Mutating an antibody Fv against a bacterial four helix bundle protein

The target was a bacterial four helix bundle protein: MERRIELGTRNKEQRTDNGSRRKGDDIAERLLDAVEGAGQMLPGLRLEDASKHVAKQLWRATTGGGANYEEARGAESRADFVHKIRVATKELREAHYWLRVVQRSTWLEPGATDRLVDETDQLVAILVASATTAKSSTSS

The starting Fv, with VH and VL each numbered sequentially, was: VH: EVQLVESGGGLVQPGGSLRLSCAASGFDFSIYSMHWVRQAPGKGLEWVAYISTSTGSTYYADSVKGRFTISADTSKNTAYLQMNSLRAEDTAVYYCARNDIAAGPYVMAYWGQGTLVTVSS VL: DIQMTQSPSSLSASVGDRVTITCRASQSIRNYLAWYQQKPGKAPKLLIYSASSLQSGVPSRFSGSRSGTDFTLTISSLQPEDFATYYCQQDYSARTTFGQGTKVEIK

Structure prediction before any mutation:
Amino acid sequence: MERRIELGTRNKEQRTDNGSRRKGDDIAERLLDAVEGAGQMLPGLRLEDASKHVAKQLWRATTGGGANYEEARGAESRADFVHKIRVATKELREAHYWLRVVQRSTWLEPGATDRLVDETDQLVAILVASATTAKSSTSS
Amino acid sequence: EVQLVESGGGLVQPGGSLRLSCAASGFDFSIYSMHWVRQAPGKGLEWVAYISTSTGSTYYADSVKGRFTISADTSKNTAYLQMNSLRAEDTAVYYCARNDIAAGPYVMAYWGQGTLVTVSS
Amino acid sequence: DIQMTQSPSSLSASVGDRVTITCRASQSIRNYLAWYQQKPGKAPKLLIYSASSLQSGVPSRFSGSRSGTDFTLTISSLQPEDFATYYCQQDYSARTTFGQGTKVEIK
């Protein structure tokens, strides 16, 4: 079953225009890639008590963002979709914060978190826009 | 349709300044990253600068750092490249590009047609 | 900066040929590698992202692969419209870099 519907209706037939079907899949893949990237940072962050705390929080927030996005893709209504997208957004904002904490630290090589900081920032912006668009749609 | 249109290229003397514009349409300007990439006559592609349209974070190639400034105005859906202290080796076609939603912040799926900058006495 | 070394710098081929272009990164870049096609007088066009993912609208004769820090673009059966210059790009670092390009010419 395909879960690439922005609004609460699942529709396997997608427009062939640039990006709408691929946006749902593309965002899900970017979130999985972000989780993988965070996971690859964890060994370098588990050497001190302070960095272990940050590693735990980063992992929870990043995986939570991805999981909640997947739940939003299977939403039962427009309101349910907006709610689940906002939960995913909250988790990704937290992940972004913890990545910036690591970025300002000496725990990893300089620049090690830059891509994931930029990625989580862009994913937050995308999800905020998705929620705004869904809330503005008055169909049904 | 996604559209990027560069403008502001031209002939300028060494040491001079020029400001390039990249007018964007057909997409939500505030959720993407924008890049400038240049290509000297007969040469390959060289990445120049990056800006996040949401945070204003920027990165520059070493060859232009300190001389060029990338910026974005979300109210005008336009990215800019301010080029100062221009040198002959800055002569190139300058492209603006937007990232792809599928591929992440640094992959350039949409490109303008370019604007020529010639730095010559 | 991460250096991207393409080979060959140019090649000659006939319509129908299998063409292979390689790109080597100076360090691990995971799968963060894109391929672009550029025809004379035109802007580059994205073909492949994430080493092997085909961009929408790109013909299936194009494919990408990775082995460690070595990346390959393959055109399974060259068409007349494929004569162009090809570039790889690492998008692992914010300071992204391109290979020097590979010109594919008619034999």

Every gain, loss or lack of change described here, like every structure, was computed rather than measured.

1. The first mutant carried VH N99H, in CDR-H3, where the asparagine hydrogen-bonded to target Q122. It ranked worse than the starting design, which remained the incumbent. Histidine kept the bond and pressed against Q122, and VH S33 gained a bond to the same residue, so the contacts did not explain the decline.

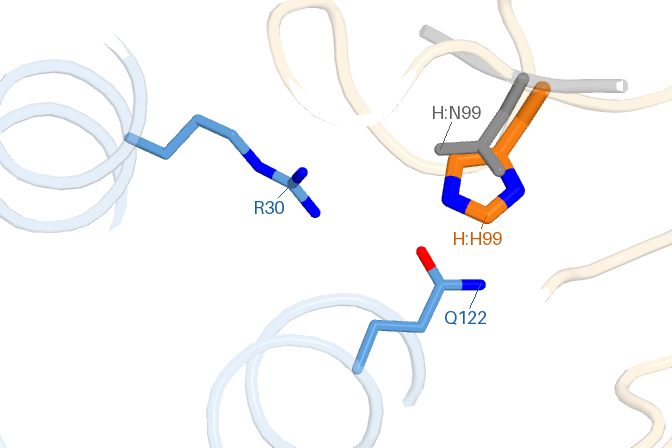
VH N99H with target R30 and Q122, showing the old side chain in gray, the new one in orange and target residues in blue. Each close-up shows one of several predicted models, with close polar atoms joined by dashes; the discussion ignores those that don't recur across predictions.

2. VH A103G removed the methyl group of a CDR-H3 alanine that grazed target R115. Predicted affinity rose, and this mutant became the incumbent. Glycine only skimmed target R30 and R115, but the pose shifted and the VH I31 backbone gained a hydrogen bond to target Q122. A more flexible loop may have let the Fv settle better.

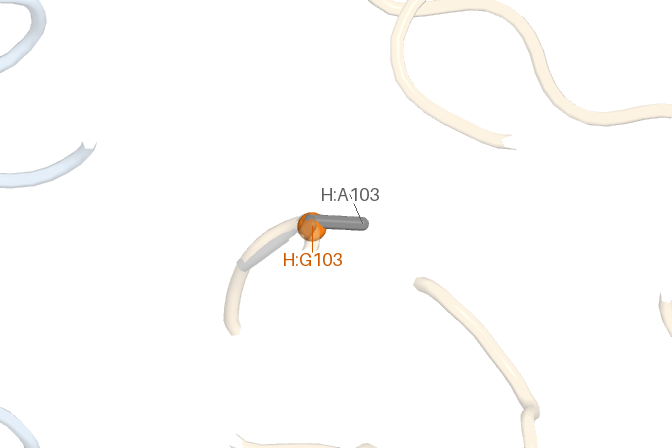
The site of VH A103G.

3. VL A94S added a hydroxyl to a CDR-L3 alanine in faint contact with target D114 and D118. The ranking was about the same, and the incumbent stayed. Serine lay against D114 and hydrogen-bonded to it, perhaps only repaying the cost of taking both groups out of water.

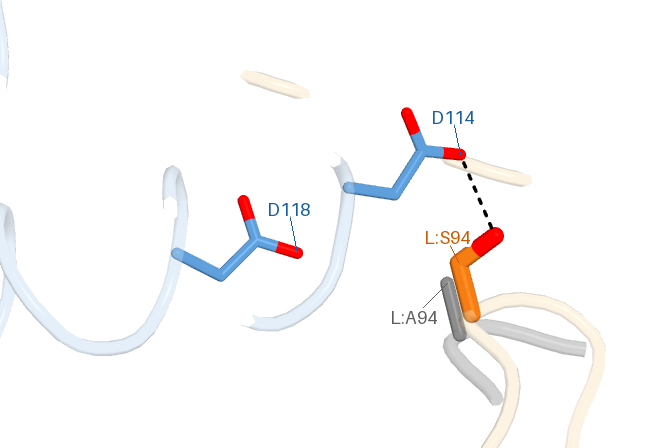
VL A94S with target D114 and D118.

4. VH T55S trimmed a CDR-H2 threonine that rested against target D121. The calculation favored the mutation, and it joined VH A103G in the incumbent. Serine made only slight contact with D121, so no new interaction explained the gain. Possibly the threonine methyl had been a poor neighbor for the carboxylate.

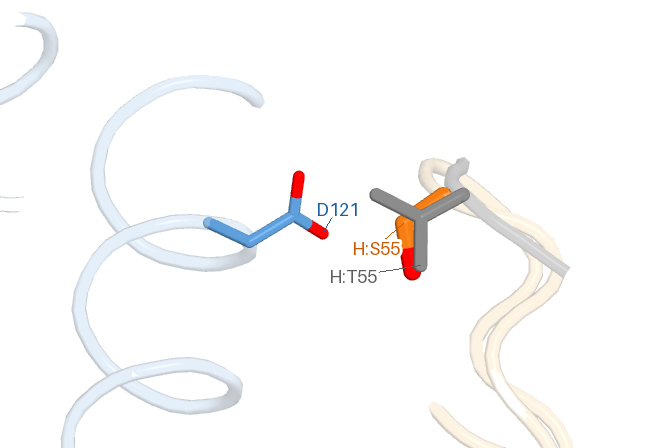
VH T55S beside target D121.

5. VL Y92R placed a positive charge in CDR-L3, where tyrosine had brushed target R115. The mutant came out level with the incumbent and was not kept. Arginine scarcely reached target A112 and R115, suggesting that this side chain was too peripheral for its charge to matter much.

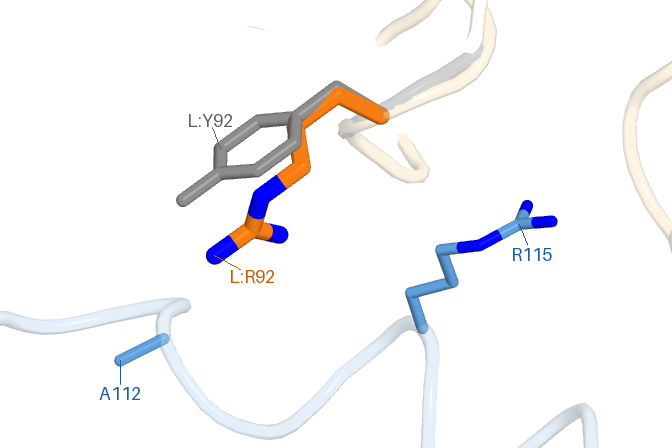
VL Y92R with target A112 and R115.

6. VH D28S removed a negative charge from CDR-H1, where aspartate lightly touched target A129. Predicted affinity was essentially unchanged, and the incumbent stood. Serine had no lasting contact with the target, so the original touch had probably contributed little.

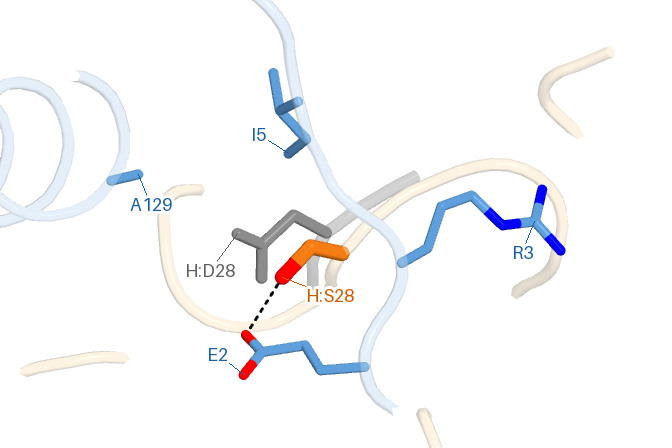
VH D28S with target E2, R3, I5 and A129.

7. VH D28G removed that same side chain near target A129 altogether. The calculation showed no clear preference, and aspartate stayed. Glycine made no consistent target contact, and its extra backbone freedom apparently neither helped nor hurt.

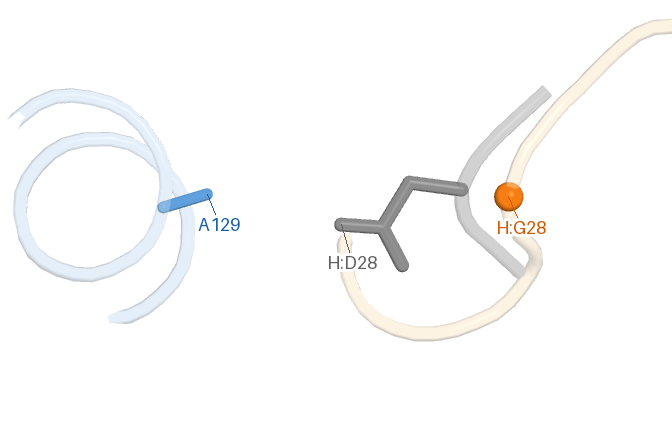
VH D28G near target A129.

8. VH Y106G removed a CDR-H3 ring that lay against target R115 and D118 and hydrogen-bonded to D118. Predicted affinity fell sharply, and the mutation was discarded. Glycine retained only a glancing contact with R115. In addition, VH S52 lost its bond to target D121, and VH Y59 lost both its bond and its packing with target D118. The tyrosine probably braced neighboring contacts as well as making its own.

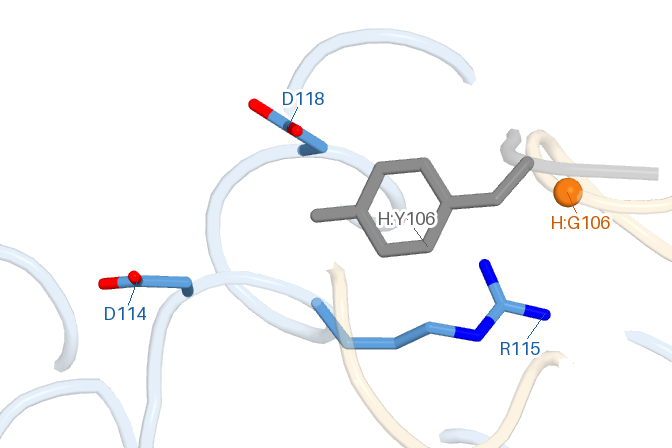
VH Y106G with target D114, R115 and D118.

9. VH P105E replaced a CDR-H3 proline nestled against target D118 and E119. This mutant ranked far worse than the incumbent and was dropped. It could not be placed reliably on the target, leaving its contacts unknown. Losing proline's backbone constraint may have disturbed the loop, and a carboxylate beside those acidic residues could have added repulsion.

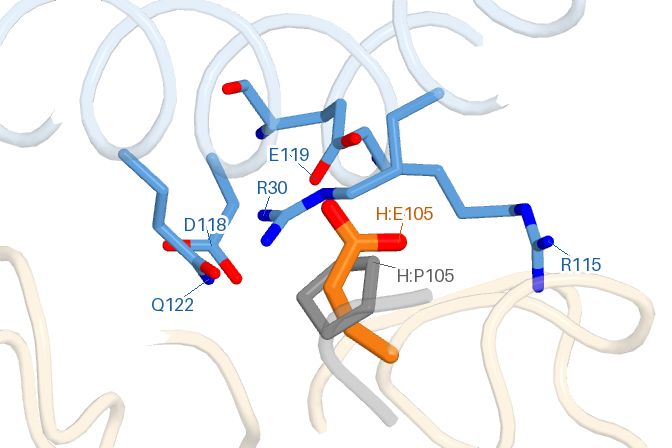
VH P105E with target R30, R115, D118, E119 and Q122.

10. VH D28Y put an aromatic ring in place of the aspartate that skimmed target A129. The prediction was roughly a tie, so the incumbent remained. Tyrosine did sit against A129, but with serine, glycine and tyrosine all neutral, this position appeared to have little influence.

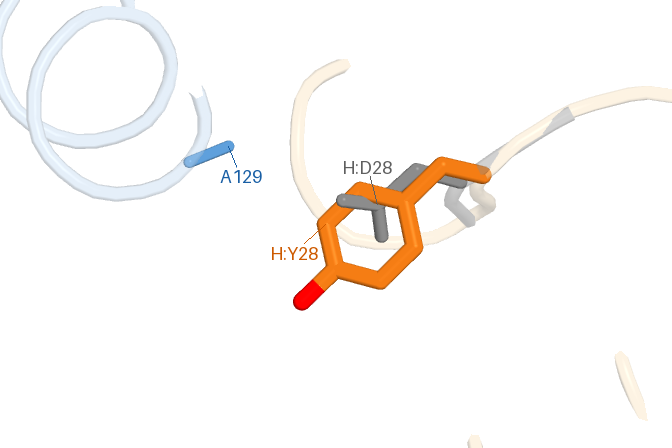
VH D28Y beside target A129.

11. VH N99D exchanged the amide that hydrogen-bonded to target Q122 for a carboxylate of similar size. It was predicted to impair binding severely and was rejected. Aspartate held no stable target contact, and the pose moved. The VH G103 backbone gained a bond to target R115, while the VH D100 backbone lost its bond to target R30 and VH I101 came away from target I126. Since histidine had also ranked worse, the site may need both asparagine's compact shape and its neutral, hydrogen-donating amide.

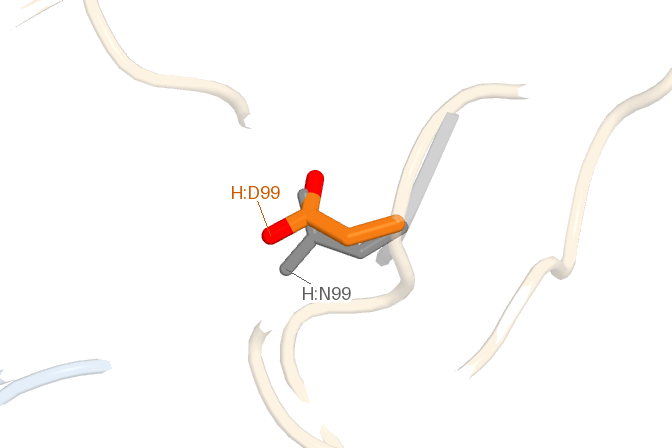
VH N99D, with the old binder laid onto the new pose.

12. VH Y32H put a smaller ring in CDR-H1, where tyrosine just reached target Q122. The effect on the ranking was negligible, and the mutation was not retained. Histidine's contact with Q122 was also faint. The VH D100 bond to target R30 and the VH I101 packing with target I126 disappeared here too, suggesting that those losses alone did not account for the VH N99D result.

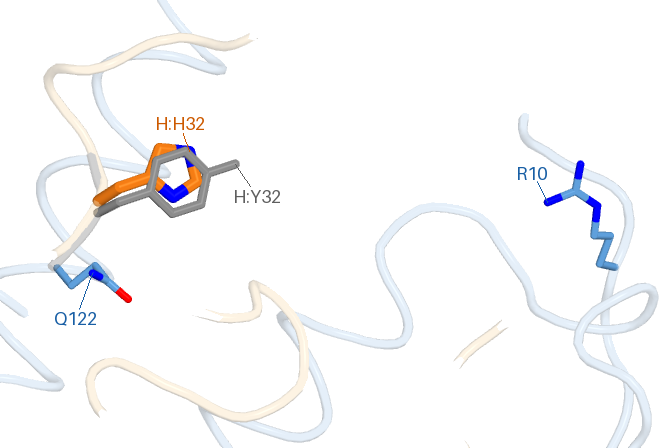
VH Y32H with target R10 and Q122.

13. VH Y59W enlarged a CDR-H2 aromatic residue that leaned on target D114 and D118 and hydrogen-bonded to D118. The mutant came out ahead in the prediction, making VH T55S/Y59W/A103G the incumbent. Tryptophan kept the packing with D114 and the bond to D118, while VH S55 gained a hydrogen bond to target D121. The indole, a donor like tyrosine's hydroxyl, may have seated the loop better along these acidic residues.

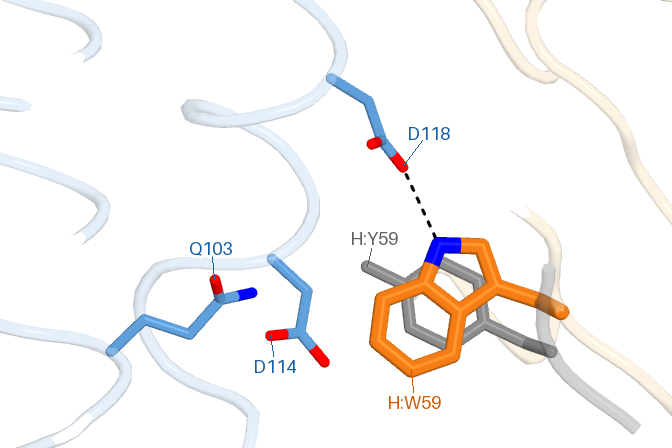
VH Y59W with target Q103, D114 and D118.

14. VH P105F substituted an aromatic side chain for the proline lying against target D118 and E119. The calculation strongly disfavored it, and proline stayed. The Fv adopted a different pose, in which phenylalanine had no persistent target contact. With charged and nonpolar replacements both far behind, the likely common cause was loss of proline's compact, constrained shape.

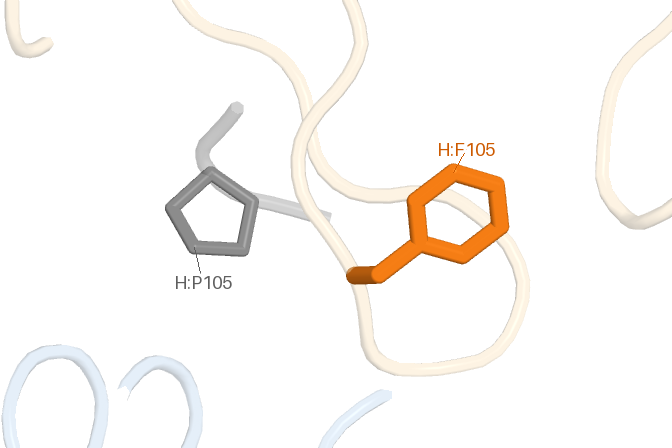
VH P105F, with the old binder superimposed on the new pose.

15. VH G103D added an acidic side chain to the CDR-H3 glycine, whose backbone by now hydrogen-bonded to target R115. Predicted affinity hardly moved, and glycine was retained. The aspartate's backbone bonded to target R30 instead, while VH D100 lost its own backbone bond to that arginine. These changes may have roughly balanced, and the new charge formed no salt bridge.

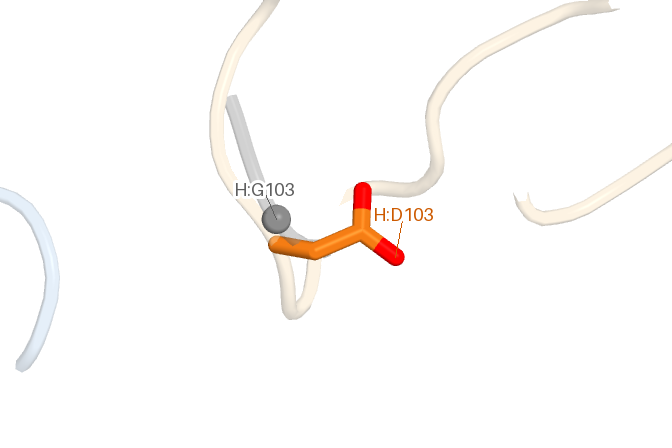
The site of VH G103D.

16. VH S52R introduced a long, positive side chain in CDR-H2, where serine hydrogen-bonded to target D121. The mutant came out behind in the prediction and was set aside. Arginine formed a salt bridge with D121 and lay against target D121 and Q122. However, the pose shifted, VH S54 lost its bond to D121, and VH I31 traded target A125 for A129. Accommodating the extra bulk probably cost more than the salt bridge returned.

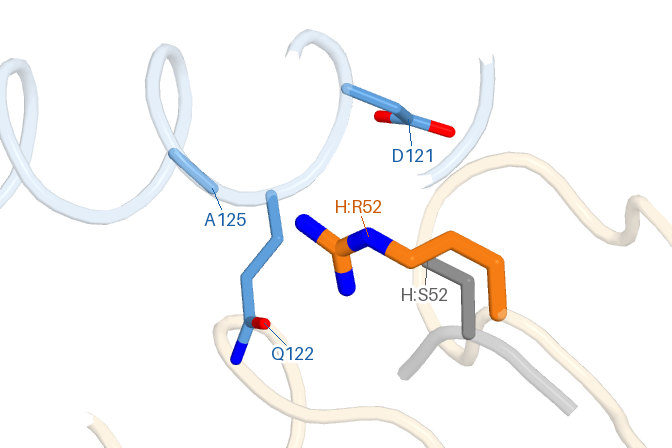
VH S52R with target D121, Q122 and A125.

The best design overall was VH T55S/Y59W/A103G, with VL unchanged. It ranked far better than the starting Fv, and its interface was predicted with confidence.

Its sequence was: VH: EVQLVESGGGLVQPGGSLRLSCAASGFDFSIYSMHWVRQAPGKGLEWVAYISTSSGSTWYADSVKGRFTISADTSKNTAYLQMNSLRAEDTAVYYCARNDIAGGPYVMAYWGQGTLVTVSS VL: DIQMTQSPSSLSASVGDRVTITCRASQSIRNYLAWYQQKPGKAPKLLIYSASSLQSGVPSRFSGSRSGTDFTLTISSLQPEDFATYYCQQDYSARTTFGQGTKVEIK

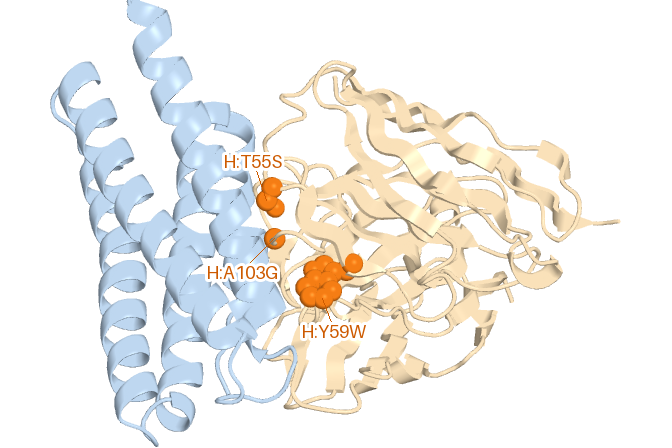
The whole final complex, with the target in pale blue, the binder in pale orange and the side chains that differ from the start as orange spheres.

The predictions favored a binder that met the target's largely acidic helical stretch, from D114 to Q122, with neutral hydrogen-bond donors and well-fitted rings. Tyrosine at VH 106 and tryptophan at VH 59 bonded to target D118, serines at VH 52, 54 and 55 bonded to target D121, and asparagine at VH 99 paired with target Q122. In CDR-H3, the calculation strongly preferred proline at VH 105 and favored glycine over alanine at VH 103, where aspartate was also tolerated.

Other modelled contacts went untested. VH I31 and I101 supplied hydrophobic packing around target I126, while VL R30 and D91 formed salt bridges with target E36 and R115, respectively.

The predictions argued against replacing VH P105 or N99, stripping the ring from VH Y106, or crowding VH 52 with arginine. Mutations at the lightly engaged VH 28 and 32 and VL 92 and 94 made little difference, even when they added a contact. The computed gains came from conservative mutations beside established contacts.